Student: The target is a flavin reductase like domain-containing protein from Actinomycetes, possibly just one domain of it: MLDTDTFRKVFGSFPTPVAIVTALGSDGEPAGFTCNAFSAVSAAPPLLLLCAGKGSRTLSAILSSGAFAMNFVAHRGRDTALAFAGKTQRKFDGVPWRGGLAGVPVLTEDAVAYAGCTLVETVEAGDHLLLIGRIEESETFAGAAALYQRGEFGRWEPDRRLAVQH

The starting design is a 79-residue helical minibinder: DEFFDSVYELLMEIIGDADMQFEASIAEAVDNGNIDVLRDVLEVLLRHFEQSADDDEDSKEYVELLREALEELDERQRQ

The two are predicted to dock like this:
Amino acid sequence: MLDTDTFRKVFGSFPTPVAIVTALGSDGEPAGFTCNAFSAVSAAPPLLLLCAGKGSRTLSAILSSGAFAMNFVAHRGRDTALAFAGKTQRKFDGVPWRGGLAGVPVLTEDAVAYAGCTLVETVEAGDHLLLIGRIEESETFAGAAALYQRGEFGRWEPDRRLAVQH
Amino acid sequence: DEFFDSVYELLMEIIGDADMQFEASIAEAVDNGNIDVLRDVLEVLLRHFEQSADDDEDSKEYVELLREALEELDERQRQ
């Protein structure tokens, strides 16, 4: 069986985009966590997937409410993404957000895009649940996406882009 | 190194709400002794817990631990 350290080294070896997943709890309190285990699934109907740890408070909020948002992190939002990886109960203090689908927090200042979703299906997969969401609303914003690799944030920049301007 | 091990333990205790790939990147930075990466992570977390420290005992405790780790990290960079 592959040991945990080897697993972590393999999946830390390449750059990934980063998202902050947000939801509202049944008490009306916002919840969120940082995730890089997600993908587009289908265009028609518009579906995405994400993986959430079974002990996540945000996962509990998603399961009870049936709604969540994917906030795809901009490079300018990298510090917010690190903070949402933490356990603190006051993650949203000092973080600009607005209510989206079903009041779910949307982090418009820290994202290059968001997708407001309804929960369609869950699949148990080891220590995580795989969640399928239908995208009900979305918006894109300016800025470079954050990339994360080997403990460092970077930004995506295409090769030789500037050479083609004139 | 016992200090880098203690930093790793602190970070794993604090960063419990990230998926497995995000945690793997932190563990690699600790294993390589990447001071710049560790400083950036510690400073971001300190800033966020400081916003809640007056109202939250857990945040106050983490603020103290994060400050101590940052002070030690700064001293090691001067050597």

What is the site like?

Tutor: It spans the target's helix around Phe7 and Phe11, strands and loops around Asn36, His128 and Tyr148, and the stretch from Asp79 to Asp93. All structures and binding changes here are predicted, not measured.

Student: What happens to binding when the binder carries glycine in place of Gln21?

Tutor: Gln21, in the binder's second helix, has no assignable contacts, because the starting design has no reliable pose. Binding probably stays level. The variant's placement is just as uncertain, and the baseline, our best design so far, stands.

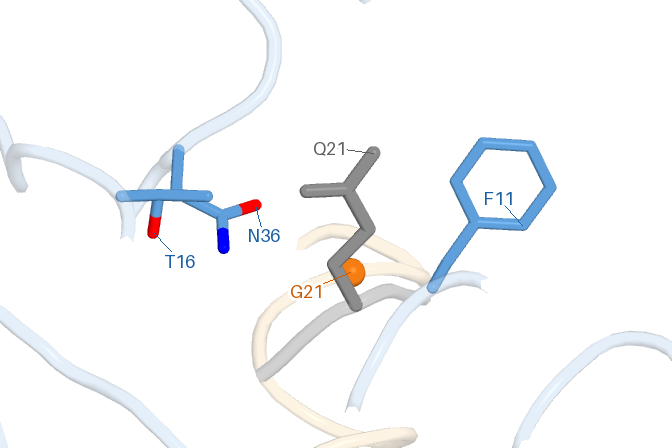
Glycine in place of binder Gln21 near target Phe11, Thr16 and Asn36, with the old side chain gray, the new residue orange and the target blue. Here and below, any dashes link polar atoms that lie close in one sampled model; the text goes by what most predictions agree on, which may be fewer bonds.

Student: Does it hurt to put serine in place of Glu13 and leucine in place of both Phe22 and Ala24?

Tutor: These sit in the binder's first two helices, with no known partners. Yes, it hurts predicted binding. No dependable pose emerges to explain why.

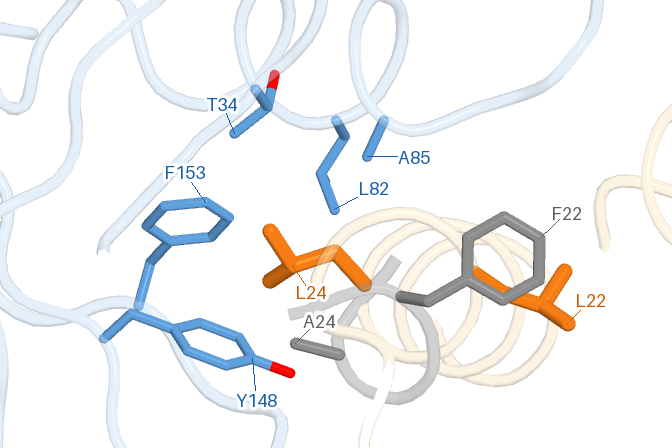
Leucines in place of binder Phe22 and Ala24, the old binder overlaid on the new pose, near target Leu82, Ala85 and Tyr148.

Student: How does binding shift with arginine in place of Glu13, asparagine in place of Asp19 and glutamine in place of Asp31?

Tutor: Those acids lie in the binder's first helix, following loop and second helix, still without defined contacts. Predicted binding hardly shifts. Removing three negative charges leaves the placement unresolved.

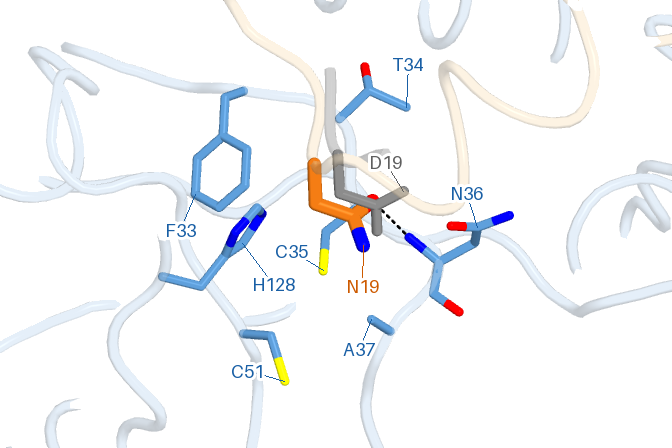
Asparagine in place of binder Asp19 near target Cys35, Asn36 and Ala37.

Student: Would serine in place of Asp17 and arginine in place of Asp19 make a stronger or weaker candidate?

Tutor: Both are in that loop, their partners unknown. Weaker, the prediction suggests. The loop's acids may matter, but without a trustworthy pose that is a guess.

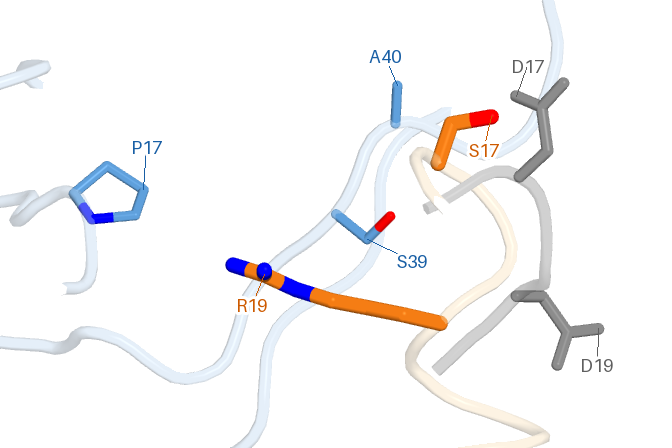
Serine and arginine in place of binder Asp17 and Asp19, the old binder overlaid on the new pose, near target Pro17, Ser39 and Ala40.

Student: Is it favourable to have isoleucine in place of Val41, glutamine in place of His48 and aspartate in place of Ser52?

Tutor: All three lie along the binder's third helix, with no established contacts. Yes, it is predicted to be favourable, and this becomes the baseline. A confident pose appears: Ile41 rests against target Leu82, Gln48 against target Ala83 and Thr88, and Asp52 against target Thr88 and Gln89. Gln48 hydrogen-bonds to the target backbone at Arg90, and Asp52 at Gln89 and Arg90. Pairing a hydrophobic contact with polar ones plausibly anchors the helix, though no single edit can take the credit.

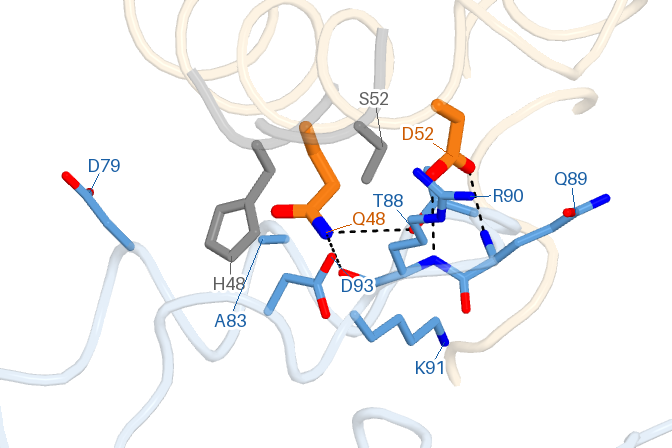
Glutamine and aspartate in place of binder His48 and Ser52 near target Ala83, Thr88, Gln89 and Arg90.

Student: Suppose we swap in alanine in place of Leu45. Is that an upgrade?

Tutor: Leu45, in the same helix, only grazes target Leu82 and Gly86. No, it is a predicted downgrade. Alanine makes no lasting contact, binder Gln48 loses its hydrogen bond, and binder Asp17 leaves target Ala85 and Lys91. Leucine's bulk may brace the binder so that other residues reach their partners.

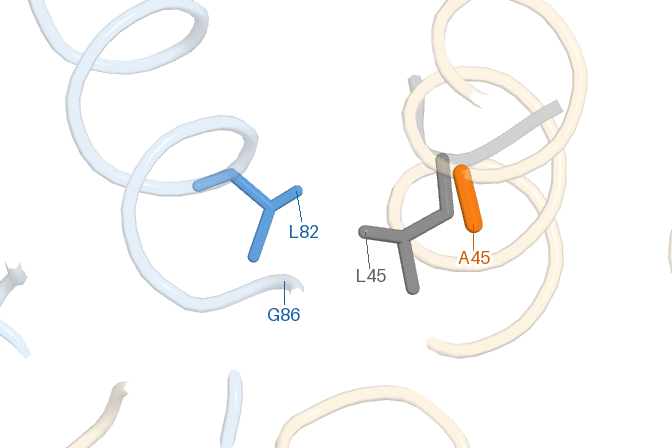
Alanine in place of binder Leu45 near target Leu82 and Gly86.

Student: What happens with asparagine in place of Ser25?

Tutor: Ser25, in the binder's second helix, lies against target Tyr148 and Arg150. Its side chain hydrogen-bonds to the Arg150 backbone, and its backbone to target Gly151. Binding probably improves, so we carry this forward. Asparagine keeps those bonds, adds one to the Gly151 backbone and packs against target Tyr148 and Gln149. Its longer amide likely suits the exposed backbone there. Binder Asp31 also gains a salt bridge to target Lys9, while binder Phe22 trades a backbone hydrogen bond to target Asn36 for packing.

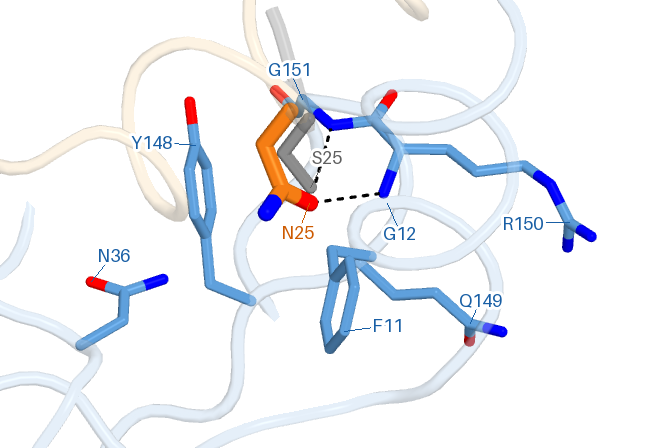
Asparagine in place of binder Ser25 near target Tyr148, Gln149, Arg150 and Gly151.

Student: Does it hurt to have aspartate in place of Ile15, lysine in place of Asp19 and serine in place of Asp55?

Tutor: Binder Ile15 packs against target Ala85, and binder Asp55 forms a salt bridge with target Arg90. Binder Asp19 touches target Cys35 and hydrogen-bonds to the target backbone at Thr34, Asn36 and Ala37. Yes, predicted binding suffers badly. The pose is no longer reliable. Lysine cannot accept hydrogen bonds from backbone amides as aspartate can, but charging a hydrophobic position or losing the salt bridge could also be responsible.

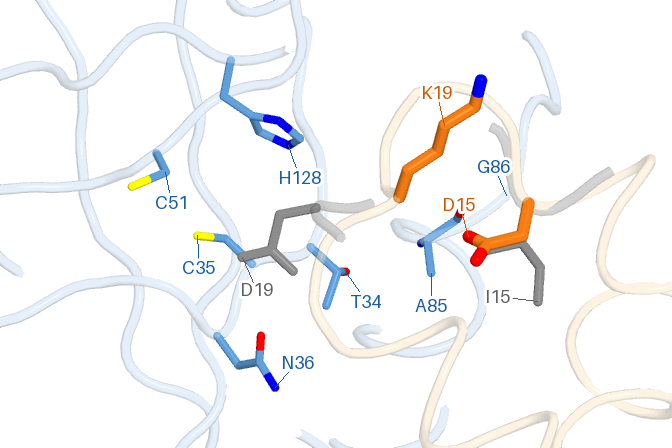
Aspartate and lysine in place of binder Ile15 and Asp19 near target Cys35, Asn36 and Ala85.

Student: How does binding shift with proline in place of Met20 and alanine in place of Val37?

Tutor: Binder Met20 packs against target Phe7 and His128, with a backbone hydrogen bond to the latter. Binder Val37 touches target Gly151 and Glu152. Predicted binding shifts upward, giving a new baseline. Proline keeps the packing, while alanine touches only Gly151. The binder's loop rearranges: Ala18 takes over the His128 bond, Gly16 loses its bond to target Ala85, and Asp17 moves from target Phe33 and Thr34 to Gly53 and Gly55. Proline may steady the start of the second helix, but the two edits are not separated.

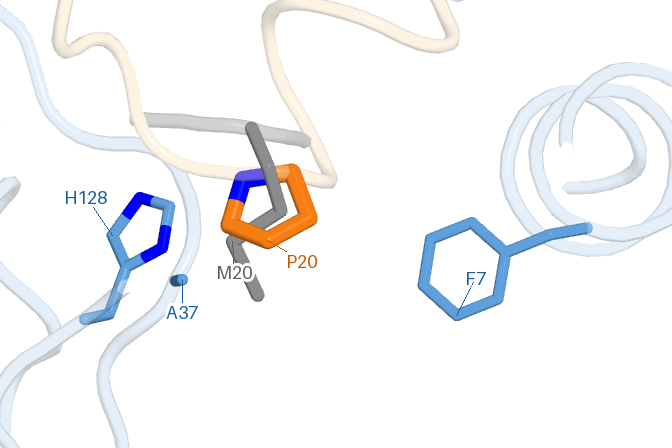
Proline in place of binder Met20 near target Phe7, Ala37 and His128.

Student: Would asparagine in place of Gln48 be stronger or weaker?

Tutor: Gln48 currently lies against target Ala83 and Thr88. Weaker, by the prediction. Asparagine reaches only Thr88, so being one carbon shorter probably prevents it from spanning both.

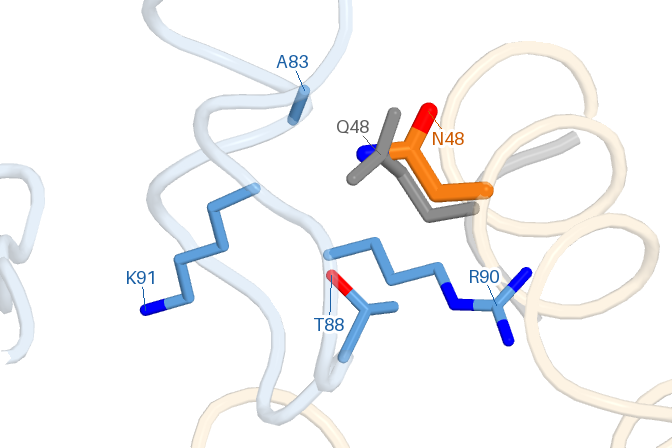
Asparagine in place of binder Gln48 near target Ala83 and Thr88.

Student: Is isoleucine in place of Val44 favourable?

Tutor: Val44, in the binder's third helix, meets target Asp79, Leu82 and Ala83. The prediction is neutral, and valine stays. Isoleucine touches the same residues, so its extra carbon apparently fits without adding anything.

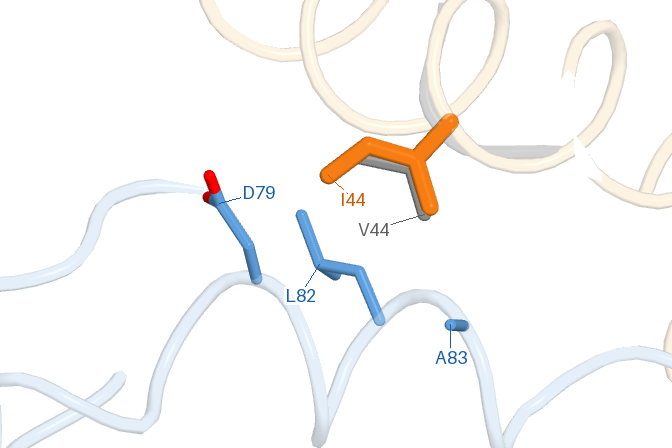
Isoleucine in place of binder Val44 near target Asp79, Leu82 and Ala83.

Student: Would glutamate in place of Leu45 be an upgrade?

Tutor: The leucine still just brushes target Leu82 and Gly86. No, it is a large predicted downgrade. Glutamate skims target Gly86 and Lys87 without forming a salt bridge. Binder Asp17 loses its packing on target Gly53, and binder Asp52 on target Gln89. Taken with alanine, this suggests the position needs hydrophobic bulk, and that a partly buried charge costs more than a gap.

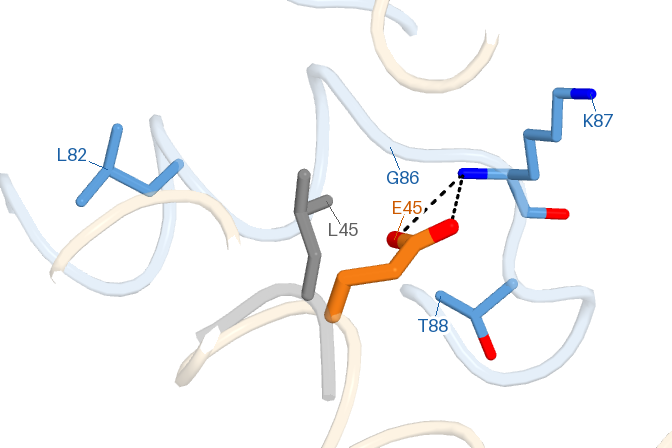
Glutamate in place of binder Leu45 near target Leu82, Gly86 and Lys87.

Student: What happens with glycine in place of Pro20?

Tutor: Pro20 rests against target Phe7 and His128. Binding probably stays level, so we keep proline. Glycine gives up that packing but restores the backbone bond to His128, and the loop regains its earlier contacts with target Phe33, Thr34 and Ala85. The two arrangements seem comparable, so proline's rigidity is apparently not essential.

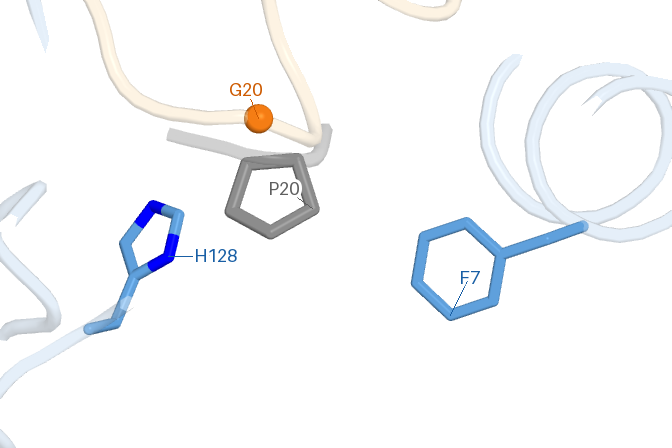
Glycine in place of binder Pro20 near target Phe7 and His128.

Student: Does glycine in place of Gln21, with aspartate in place of Glu28, hurt?

Tutor: Binder Gln21 now packs against target Phe11, Thr16 and Asn36 and hydrogen-bonds to the Phe11 backbone. Binder Glu28 touches target Lys9 and forms a salt bridge with target Arg150. Yes, it hurts predicted binding. Glycine hardly reaches Phe11 and Asn36, and aspartate keeps the bridge but loses Lys9. Binder Asn25 gains contacts while the loop sheds some. Emptying Gln21's niche is a plausible cause, though either edit may contribute. The earlier level result for glycine came without a reliable pose, so it says little here.

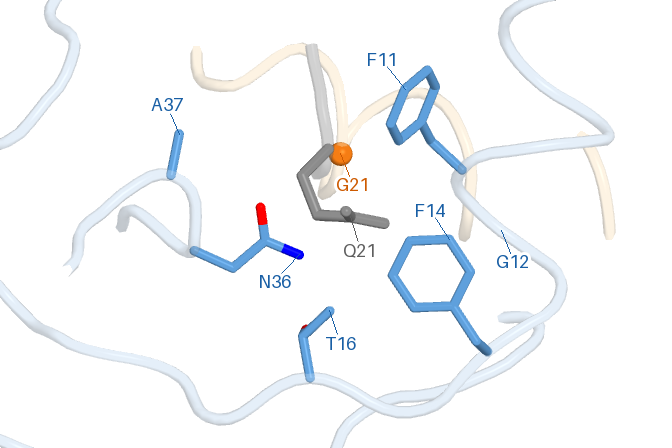
Glycine in place of binder Gln21 near target Phe11, Thr16 and Asn36.

Student: How does binding shift with phenylalanine in place of Gln21 and leucine in place of Asp55?

Tutor: Gln21 fills that same niche, and Asp55, in a binder loop, pairs with target Arg90. Predicted binding shifts sharply downward. Phenylalanine packs against target Phe7, Phe11 and Ala37 but cannot make glutamine's hydrogen bond, and leucine finds no stable partner. Binder Asp52 takes up a salt bridge with Arg90, while binder Asp17 and Ala18 lose contacts. Hydrophobic groups seem poor substitutes for these polar ones, though the blame cannot be divided.

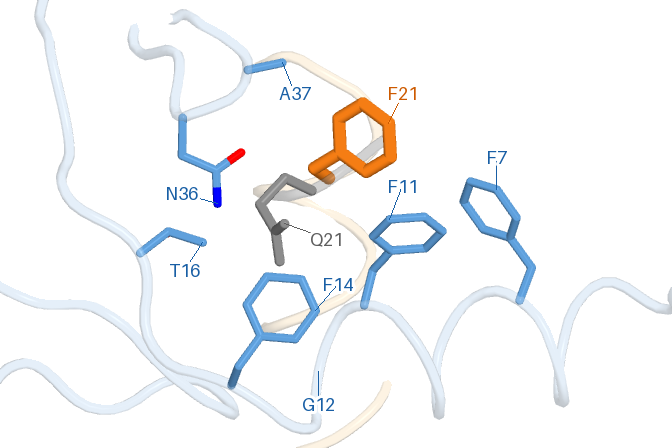
Phenylalanine in place of binder Gln21 near target Phe7, Phe11 and Ala37.

Student: Would methionine in place of Ile41 be stronger or weaker?

Tutor: Ile41 packs against target Leu82. Weaker, the prediction indicates. Methionine still touches Leu82, so that contact does not explain it. Binder Asp17 slips from target Gly53 and Gly55 to Ser56; perhaps the stiffer, branched isoleucine holds the pose better.

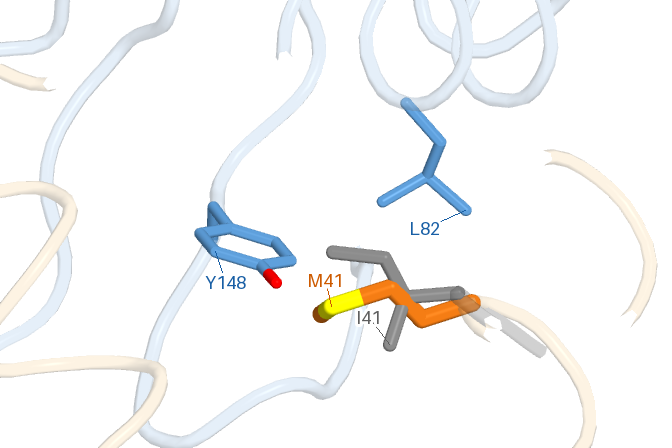
Methionine in place of binder Ile41 near target Leu82 and Tyr148.

Student: Is lysine in place of Gln51 favourable?

Tutor: Gln51, in the binder's third helix, hydrogen-bonds through its backbone to target Arg90. Yes, it is predicted to be favourable, and it becomes the baseline. Lysine lies along Arg90 and hydrogen-bonds to the backbone of target Asp93, probably thanks to its longer reach. The gain comes even though binder Glu28 loses its salt bridge to target Arg150.

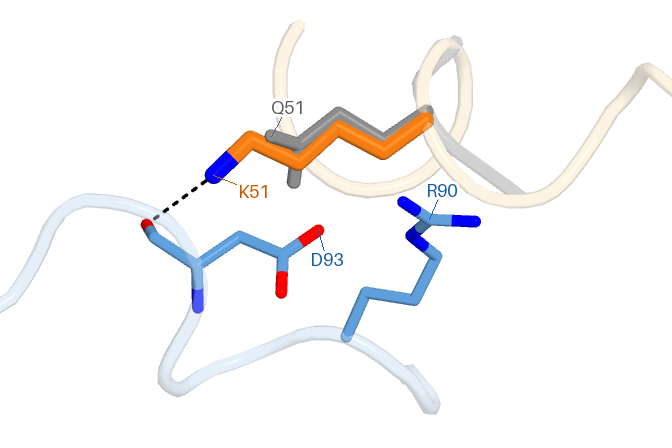
Lysine in place of binder Gln51 near target Arg90 and Asp93.

Student: Which design is best overall?

Tutor: That one. It carries Pro20, Asn25, Ala37, Ile41, Gln48, Lys51 and Asp52, and is predicted to bind far better than the start, with a confident interface: DEFFDSVYELLMEIIGDADPQFEANIAEAVDNGNIDALRDILEVLLRQFEKDADDDEDSKEYVELLREALEELDERQRQ

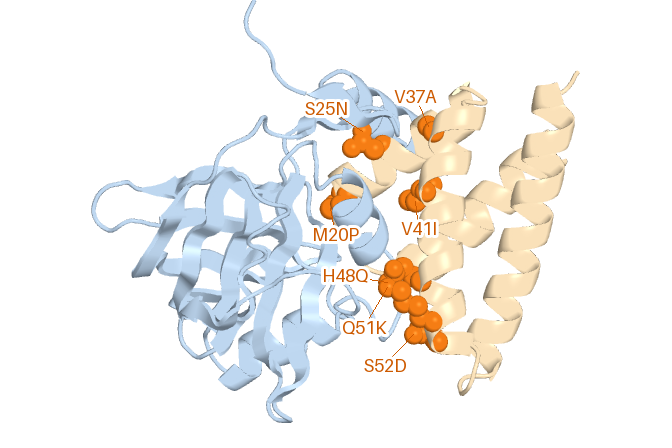
The final complex, with the target pale blue, the binder pale orange and side chains that differ from the start as orange spheres.

Student: So what does this target want from a binder?

Tutor: The predictions favour polar side chains that reach its exposed backbone. Binder Asn25 does so around target Arg150, and Lys51 at target Asp93, each supported by a single edit. Binder Asp19 serves target Asn36 and Ala37, Gln21 serves target Phe11, and Asp52 serves target Gln89 and Arg90, though that evidence comes from combined edits.

Along the binder's third helix, they favour branched hydrophobic residues at 41 and 44 against target Leu82, leucine at 45, and glutamine's length at 48 to span target Ala83 and Thr88. There is latitude for valine or isoleucine at 44, and proline or glycine at 20.

Avoid shrinking or charging binder Leu45, shortening Gln48, or putting methionine at 41. Be wary too of replacing binder Ile15, Asp19, Gln21 or Asp55, since the combinations that change them in a well-placed binder all weaken predicted binding.